# Tuning a minibinder against a Chitinimonas protein

The starting design was a helical minibinder of 78 residues, modelled lying against a Chitinimonas protein annotated as containing a putative pyridoxamine 5'-phosphate oxidase domain.

Target sequence: MFIAVSQVGRARYHRLAMPTAALLTDDLIAFLQGGRLLTVASCDAFHSPALAPAIGCEVAHDRSSLTVLLARSQAGRLLADVAANGGLTLLCSQAGQSLRLQIKGRDAREVAIGAAERALLARQREALAAELLPLGFATAYGYALCDCPVDELLGLRFTPCEVLRPLAGMPNSHGYRS

Starting binder: GYSEEEIFDAFNEFPRNPNMKKYLEKIKEMINELEDEKKIKVSAKLFMLLEFLLSLTDDEEEKELYKDFLEFGKKFKN

Predicted starting complex, target first:
């Protein structure tokens, strides 16, 4: 099965395409800062996607950029794709929800991270573990989702150029047990 | 045995595999060959990717396939 990120059901989303801080509204930032499942996606020159789990998302103070935090060992081909074309999609949801907030950039690049990013990761890890516990995943499982050795941690920074936000009232829960 | 990187590389090729059930079972077997502490770590990271794929599909058979793999992760309670 081949899945392209651009094939997410568009009728279920409100598309915003602006390369400005206006794309990162207060409620979108509040959503990004909760205990959320984060995935990044890239494409190569043949439109083949690569996916990688992410463990944090930092919003620049002036809202001009996002920095997604992930482990190098878990990035697979994604880093090479980003280096070649700058394209990146951040996908963000509450656990158990089918619809993802999607934030796209075309200028993604690797950046250094420091103590502020590590403090952010600690907060987001606790929030995610708390969100997963009532869904049946042990705290240790939630911590493992975000565990990253210091020397593996990297940041991908990009300017948001498009946001796909789920429409209000659309069905969004899929559950983890049938 | 397999490294974490090898498992994630194999997983990134998963969407191109015509027999997704067989391929996901192979990934479970690769995880089972890891050291116990790495089993939960790798399974948790794949959870995020499979949960994303579950969110994209309208195919009920694919939904059940992904949910089955996500249940695999709940076995790591201790």
């Amino acid at each position: 099965m081949f899945i392209a990120v651009s094939q997410v059901g568009r009728a279920r989303y409100h598309r915003l395409a602006m390369p400005t801080a206006a794309l990162l509204t207060d409620d979108l930032i509040a959503f990004l800062q909760g205990g959320r499942l984060l995935t990044v996606a890239s494409c190569d020159a043949f439109h083949s996607p690569a996916l990688a789990p992410a463990i944090g998302c930092e919003v620049a103070h002036d809202r001009s950029s996002l920095t997604v935090l992930l482990a190098r060992s878990q990035a697979g081909r994604l880093l090479a794709d980003v280096a070649a074309n700058g394209g990146l999609t951040l996908l963000c949801s509450q656990a158990g929800q089918s619809l993802r907030l999607q934030i796209k950039g075309r200028d993604a690049r690797e950046v250094a991270i420091g103590a502020a990013e590590r403090a952010l990761l600690a907060r987001q890890r606790e929030a995610l573990a708390a969100e997963l516990l009532p869904l049946g995943f042990a705290t240790a499982y939630g911590y493992a989702l975000c565990d990253c050795p210091v020397d593996e941690l990297l940041g991908l920074r990009f300017t948001p150029c498009e946001v796909l936000r789920p429409l209000a009232g659309m069905p969004n829960s899929h559950g983890y047990r049938s | 045995g397999y490294s974490e990187e090898e498992i994630f590389d194999a997983f990134n090729e998963f969407p191109r595999n015509p027999n997704m059930k067989k391929y996901l079972e192979k990934i479970k077997e690769m995880i089972n060959e890891l050291e116990d502490e790495k089993k939960i770590k790798v399974s948790a990271k794949l959870f995020m990717l499979l949960e994303f794929l579950l969110s994209l599909t309208d195919d009920e058979e694919e939904k059940e396939l992904y949910k089955d793999f996500l249940e695999f992760g709940k076995k790591f309670k201790n």

Helix 3 of the binder made most of the interface. Its A44, F47, M48, L49 and F52 covered a largely hydrophobic target surface that included L37, L51, P53, Y141 and L145, while its E51 paired with target R100. Helices 1 and 4 added peripheral contacts.

All structures and effects here came from computational prediction, not measurement. Each mutant was compared with the parent sequence, meaning the best design up to that point.

## E64R+E71S

Both swaps lay in binder helix 4, where E64 had no steady target contact and E71 only grazed target R177. The mutant was predicted to be a comparable hit to the parent sequence and was set aside. Neither new side chain engaged the target. The binder shifted, gaining contacts near target A50 and losing others around Y141, perhaps an even trade.

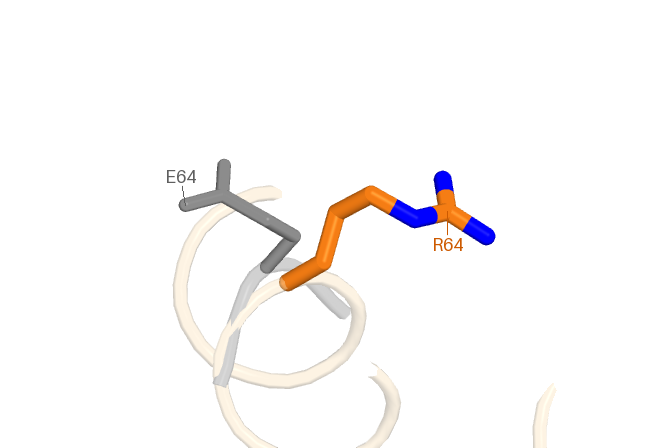
Binder swap E64R, with the old binder overlaid on the new pose, in the close-up colours of gray for old side chains, orange for new and blue for target residues, none of which is near enough to draw here. The close-ups each come from a single predicted structure, whose polar contacts are dashed; the discussion ignores those that don't recur across predictions.

## A44S+E62Q+K77Y

Binder A44 sat against target Y141, A144 and L145, while E62 brushed target M1 and K77 brushed G136 and A138. These swaps were predicted to destabilize the complex severely and were dropped. No reliable pose emerged. A hydroxyl in the greasy niche around position 44 could be costly, though the other swaps may share the blame.

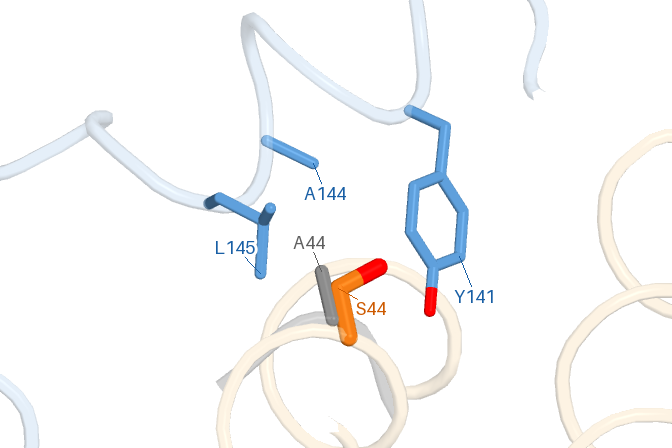
Binder swap A44S beside target Y141, A144 and L145.

## K41I+M48Q

In binder helix 3, K41 hardly reached target Q74, A144 and D147, whereas M48 rested on L37, L38, P53 and L145. What this pair produced was much tighter predicted binding, and the mutant became the parent sequence.

In a shifted pose, binder I41 leaned on target A144 and D147. Q48 kept the L37 contact and hydrogen-bonded to target T39 and the backbone of L38. An amide can satisfy polar groups along a strand in a way methionine cannot, which plausibly helped, but this mutant did not separate the two swaps.

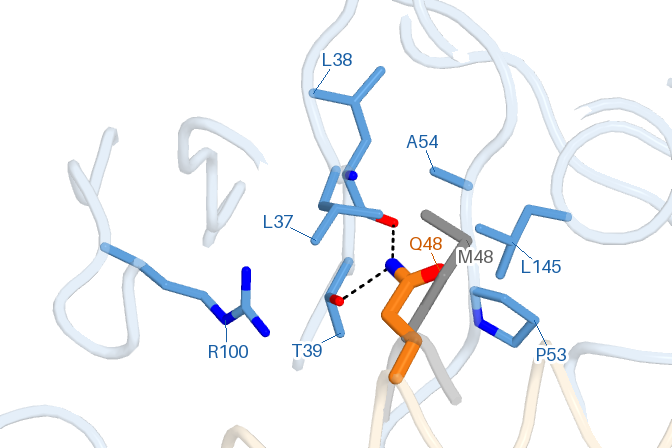
Binder swap M48Q among target L37, L38, T39, P53, R100 and L145.

## F8N+S55L+K77M

Binder F8, in helix 1, covered target P53 and Q74. S55 in helix 3 touched target S98, and K77 in the tail lay on F137. This mutant was computed to be a far weaker hit and was discarded, with no dependable pose to inspect. Replacing a packed ring with a small polar amide is one candidate cause among the three.

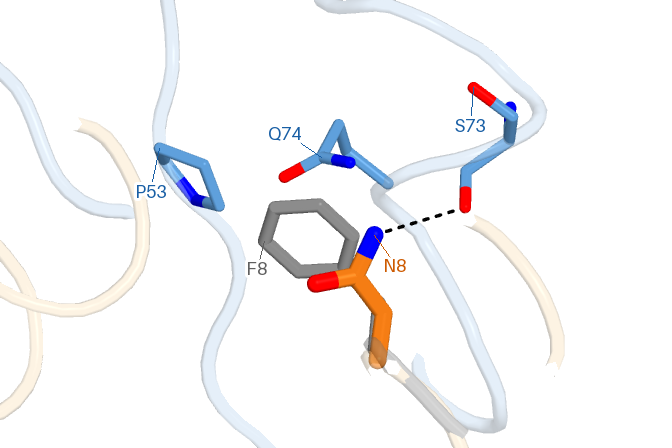
Binder swap F8N near target P53, S73 and Q74.

## F8L+E62L+N78A

Here binder F8, on target P53 and Q74, was changed along with E62, which touched target M1, and the uninvolved terminal N78. The complex was predicted to be about as stable as before, so the parent sequence stayed. Binder L8 retained only Q74, while L62 and A78 scarcely met the target. Binder I40 gained packing as Q48 lost its bond to target T39, changes that may have cancelled.

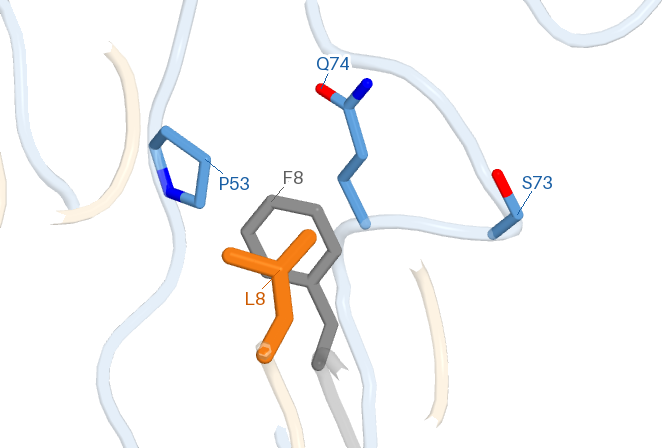
Binder swap F8L near target P53, S73 and Q74.

## F8L+N12G+F52Y

Besides F8 on target P53 and Q74, this mutant altered binder N12, which touched target A50 and hydrogen-bonded to the L51 backbone, and F52, which lay on target L51, L91 and R100. The result was much weaker predicted binding, and the swaps were dropped. No pose was trustworthy. Since F8L had just been tolerated, N12G is a reasonable suspect: glycine removes the bonding side chain and tends to loosen a helix.

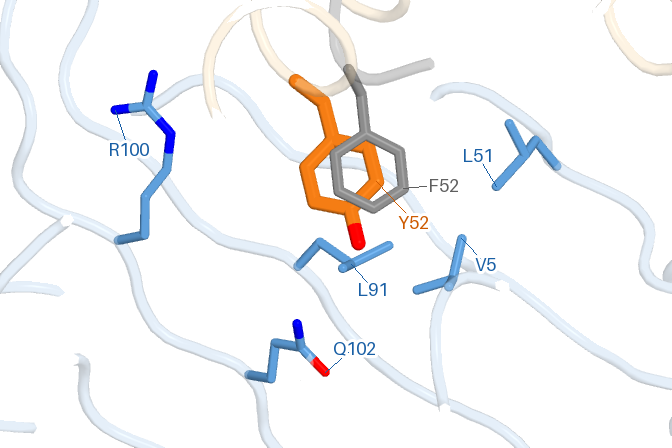
Binder swap F52Y among target V5, L51, L91, R100 and Q102.

## F8W+D9E

Binder F8 again started on target P53 and Q74, and its neighbour D9 skimmed target G76. The mutant was a weaker predicted hit than the parent sequence and was not kept. W8 touched the same two residues, and E9 made no lasting contact. The larger ring found no new partner, but the contacts do not explain the decline.

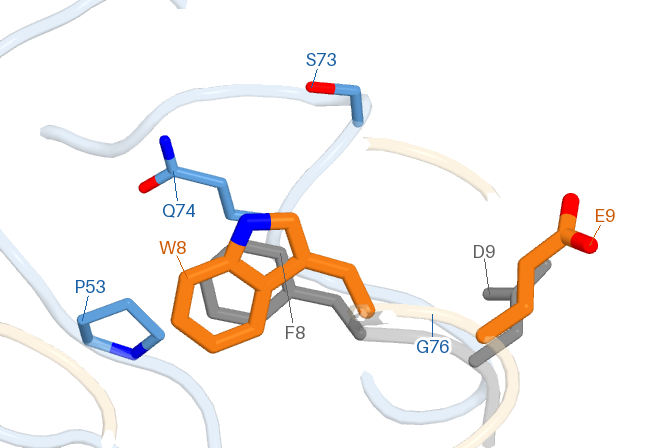
Binder swaps F8W and D9E beside target P53, S73, Q74 and G76.

## P15L+F47W+F52Y

In the parent sequence, binder P15 only grazed target P49, and F47 now only grazed Y141. F52 sat on target L51, L91 and R100. Together the swaps were predicted to stabilize the complex, and all three went forward.

Binder L15 spread over target P49, A50 and L51, and W47 reached L37, F137, Y141 and L145. Y52 kept the phenylalanine's partners. Filling two underused hydrophobic patches is the likeliest explanation, although no swap can be credited individually.

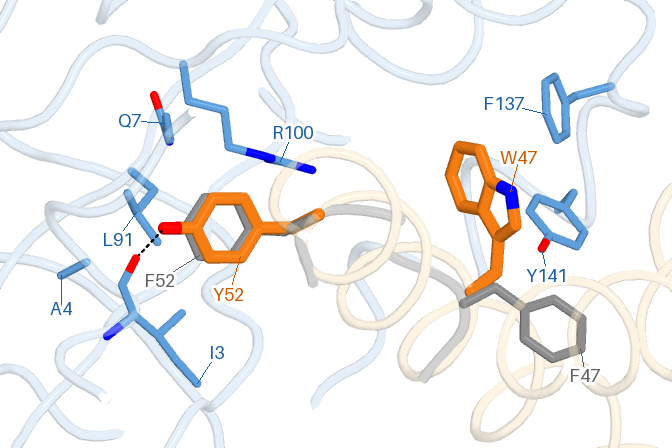
Binder swaps F52Y and F47W with target residues including L91, R100, F137 and Y141.

## I41K

This swap restored the original lysine where binder I41 met target A144 and D147. It produced weaker predicted binding, so isoleucine stayed. K41 formed a salt bridge with target D147 but gave up A144, and binder K45 lost its packing against D147. An exposed ion pair pays heavily for shedding water, and here it apparently could not replace the hydrophobic contact.

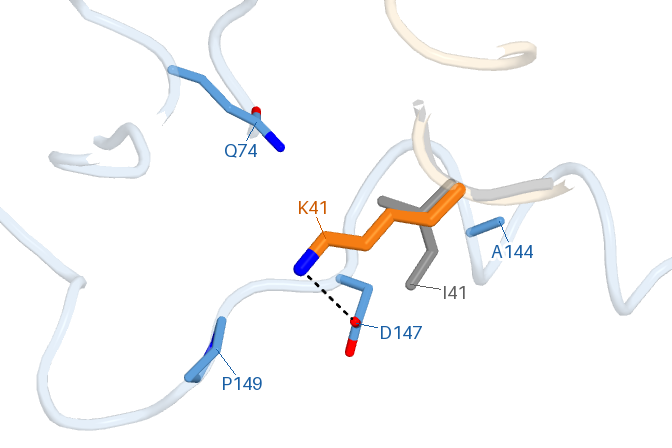
Binder swap I41K near target Q74, A144, D147 and P149.

## L15M+S43V+K45R

Binder L15 covered target P49, A50 and L51, and S43 barely reached Y141. K45 lay among target P53, Q74, L145 and D147, hydrogen-bonding to Q74 and the backbones of the last two. The mutant was modelled as a far weaker hit and was rejected.

M15 and V43 largely repeated the old contacts, but binder R45 and I41 both lost target D147. The broad guanidinium may fit poorly where lysine's compact amine served several acceptors, though the other swaps could have contributed.

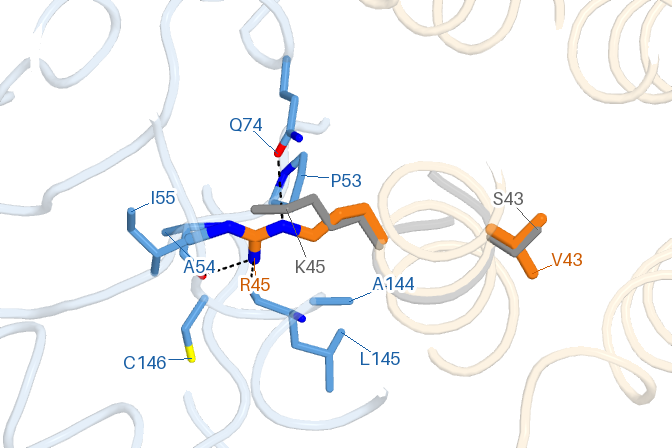
Binder swaps K45R and S43V with target P53, Q74, A144, L145 and C146.

## I41V+K45E+Q48M

These helix 3 swaps replaced binder I41 on target A144 and D147, K45 with its three hydrogen-bond partners, and Q48, bonded to target L38 and T39. They were predicted to destabilize the complex greatly and were abandoned. No credible pose remained. Glutamate cannot donate to backbone carbonyls and might repel target D147, while methionine lacks glutamine's amide, so both polar anchors were probably lost at once.

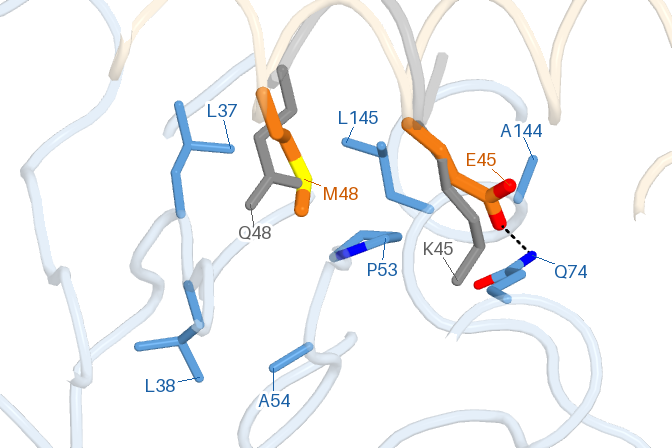
Binder swaps K45E and Q48M among target L37, L38, P53, Q74 and L145.

## L15V+A44G

Both swaps shortened a side chain: binder L15 spanned target P49, A50 and L51, and A44 nestled against Y141 and L145. Predicted binding was much weaker, and the parent sequence stood. V15 reached only P49, and G44 hardly met its former partners. Lost packing probably combined with the poorer helix propensity of valine and glycine.

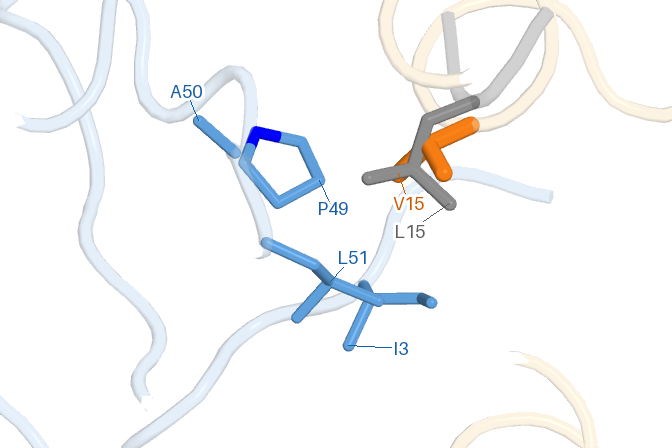
Binder swap L15V beside target I3, P49, A50 and L51.

## L49H+L53F

On successive turns of binder helix 3, L49 contacted target T39, A52 and P53, and L53 contacted target L51. This mutant was a far weaker predicted hit and went no further. With no convincing pose the cause is uncertain, but a polar imidazole and a bulkier ring might each disturb a surface fitted to leucines.

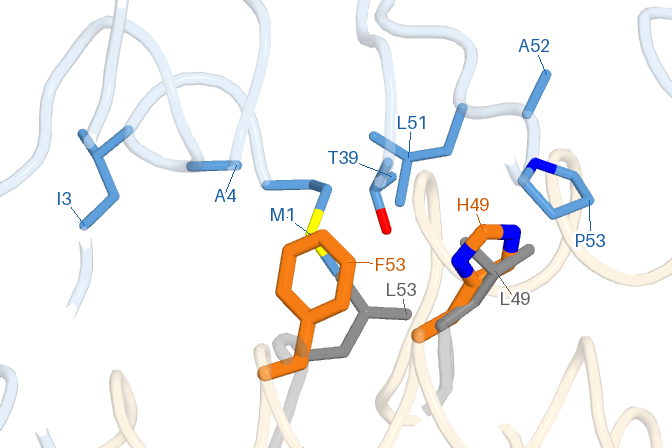
Binder swaps L49H and L53F near target T39, L51, A52 and P53.

## L56E

Binder L56, late in helix 3, had no consistent target contact. Glutamate there was predicted to stabilize the complex, and this mutant became the parent sequence. E56 touched target V8, hydrogen-bonded to Y13 and formed a salt bridge with R100. This swap stood alone, and it probably worked by giving an idle position polar partners.

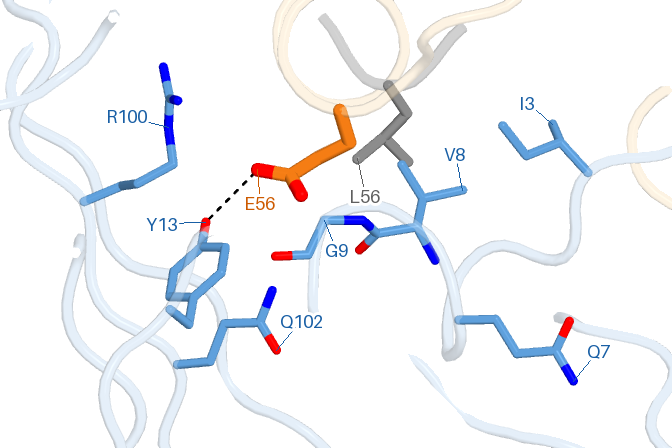
Binder swap L56E with target V8, Y13, R100 and Q102.

## E5Q+Y52D

Binder E5, in helix 1, rested on target S73, and Y52 on target L51 and L91. The pair left predicted binding essentially unaltered and was not adopted. Q5 still touched S73. D52 traded the ring's packing for a hydrogen bond to target T39 and a salt bridge with R100, while binder E56 lost its own bridge to R100. The two acids may simply have competed for one arginine.

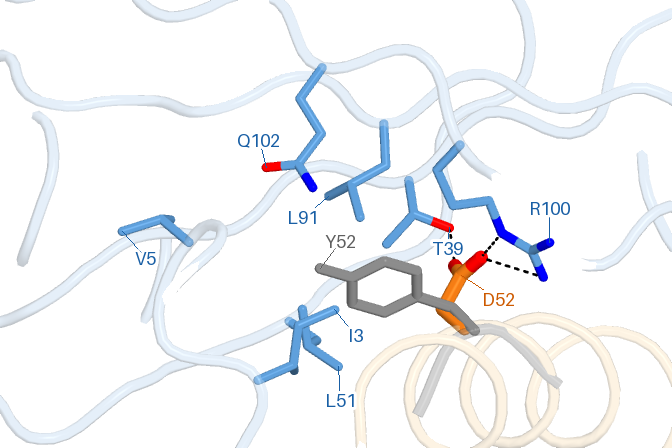
Binder swap Y52D among target T39, L51, L91 and R100.

## E5D+E56L

Binder E5 touched target S73, while E56 engaged target V8, Y13 and R100. The mutant was computed to be a weaker hit, so both glutamates stayed. D5 kept S73 and added a backbone hydrogen bond to it, but L56 retained only V8. Losing the polar contacts at 56 is the likelier cause, consistent with the earlier single swap.

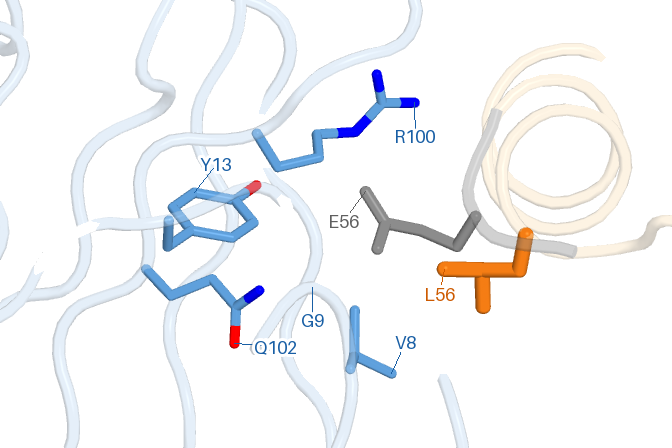
Binder swap E56L near target V8, Y13 and R100.

## E51I+F69L

Binder E51 in helix 3 had by now lost its initial target contacts, and F69 in helix 4 had no steady ones either. The swaps were predicted to stabilize the complex and were kept.

Binder I51 and W47 both gained packing on target Y176, and binder E13 paired with target R77, although a few other contacts lapsed. L69 stayed off the target. Replacing an unpaired charge with a hydrophobe beside a tyrosine seems the simplest reason, but an indirect effect of F69L cannot be excluded.

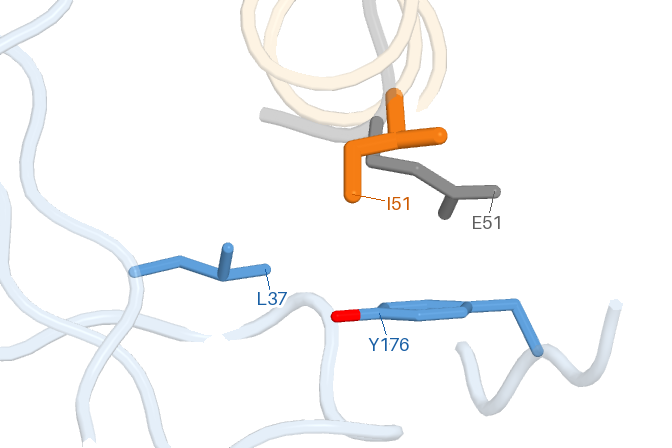
Binder swap E51I beside target L37 and Y176.

## The resulting design

The best design carried P15L+K41I+F47W+M48Q+E51I+F52Y+L56E+F69L. It had a confidently modelled interface and was predicted to bind far better than the start.

Final binder: GYSEEEIFDAFNEFLRNPNMKKYLEKIKEMINELEDEKKIIVSAKLWQLLIYLLSETDDEEEKELYKDLLEFGKKFKN

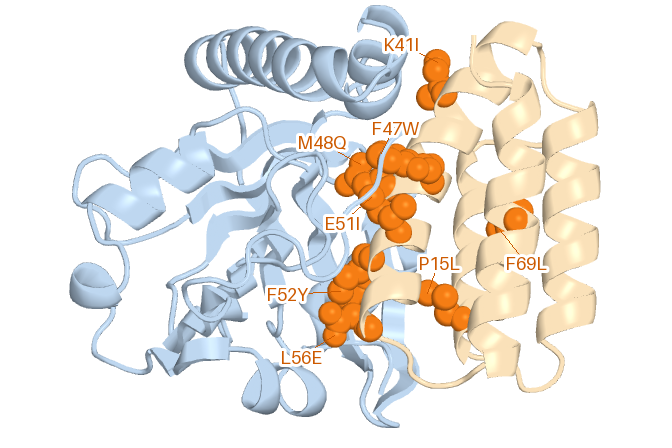
The whole final complex, with the target pale blue, the binder pale orange and side chains that differ from the start as orange spheres.

## What this target wants

The predictions favor a hydrophobic helix 3 face with well-placed polar anchors. On the binder, that means isoleucine at 41 against target A144, alanine at 44 and tryptophan at 47 by target Y141 and L145, leucines at 49 and 53, and isoleucine at 51 against target Y176. The anchors were binder K45, bonded to target Q74 and the L145 and D147 backbones, and Q48, bonded to target L38 and T39.

In binder helix 1, they favor phenylalanine or leucine at 8, N12 against the target L51 backbone, and leucine at 15. Position 52 accommodated either a ring or an acid. Glutamate beat leucine at 56, although in the final model it touched only target F2, so its salt bridge may not be durable.

The predictions argue against lysine at binder 41 and, less directly because the swaps came in groups, against replacing K45, A44 or the helix 3 leucines, shortening L15, or putting glycine at 12. A new salt bridge was no guarantee of improvement when it displaced an existing contact.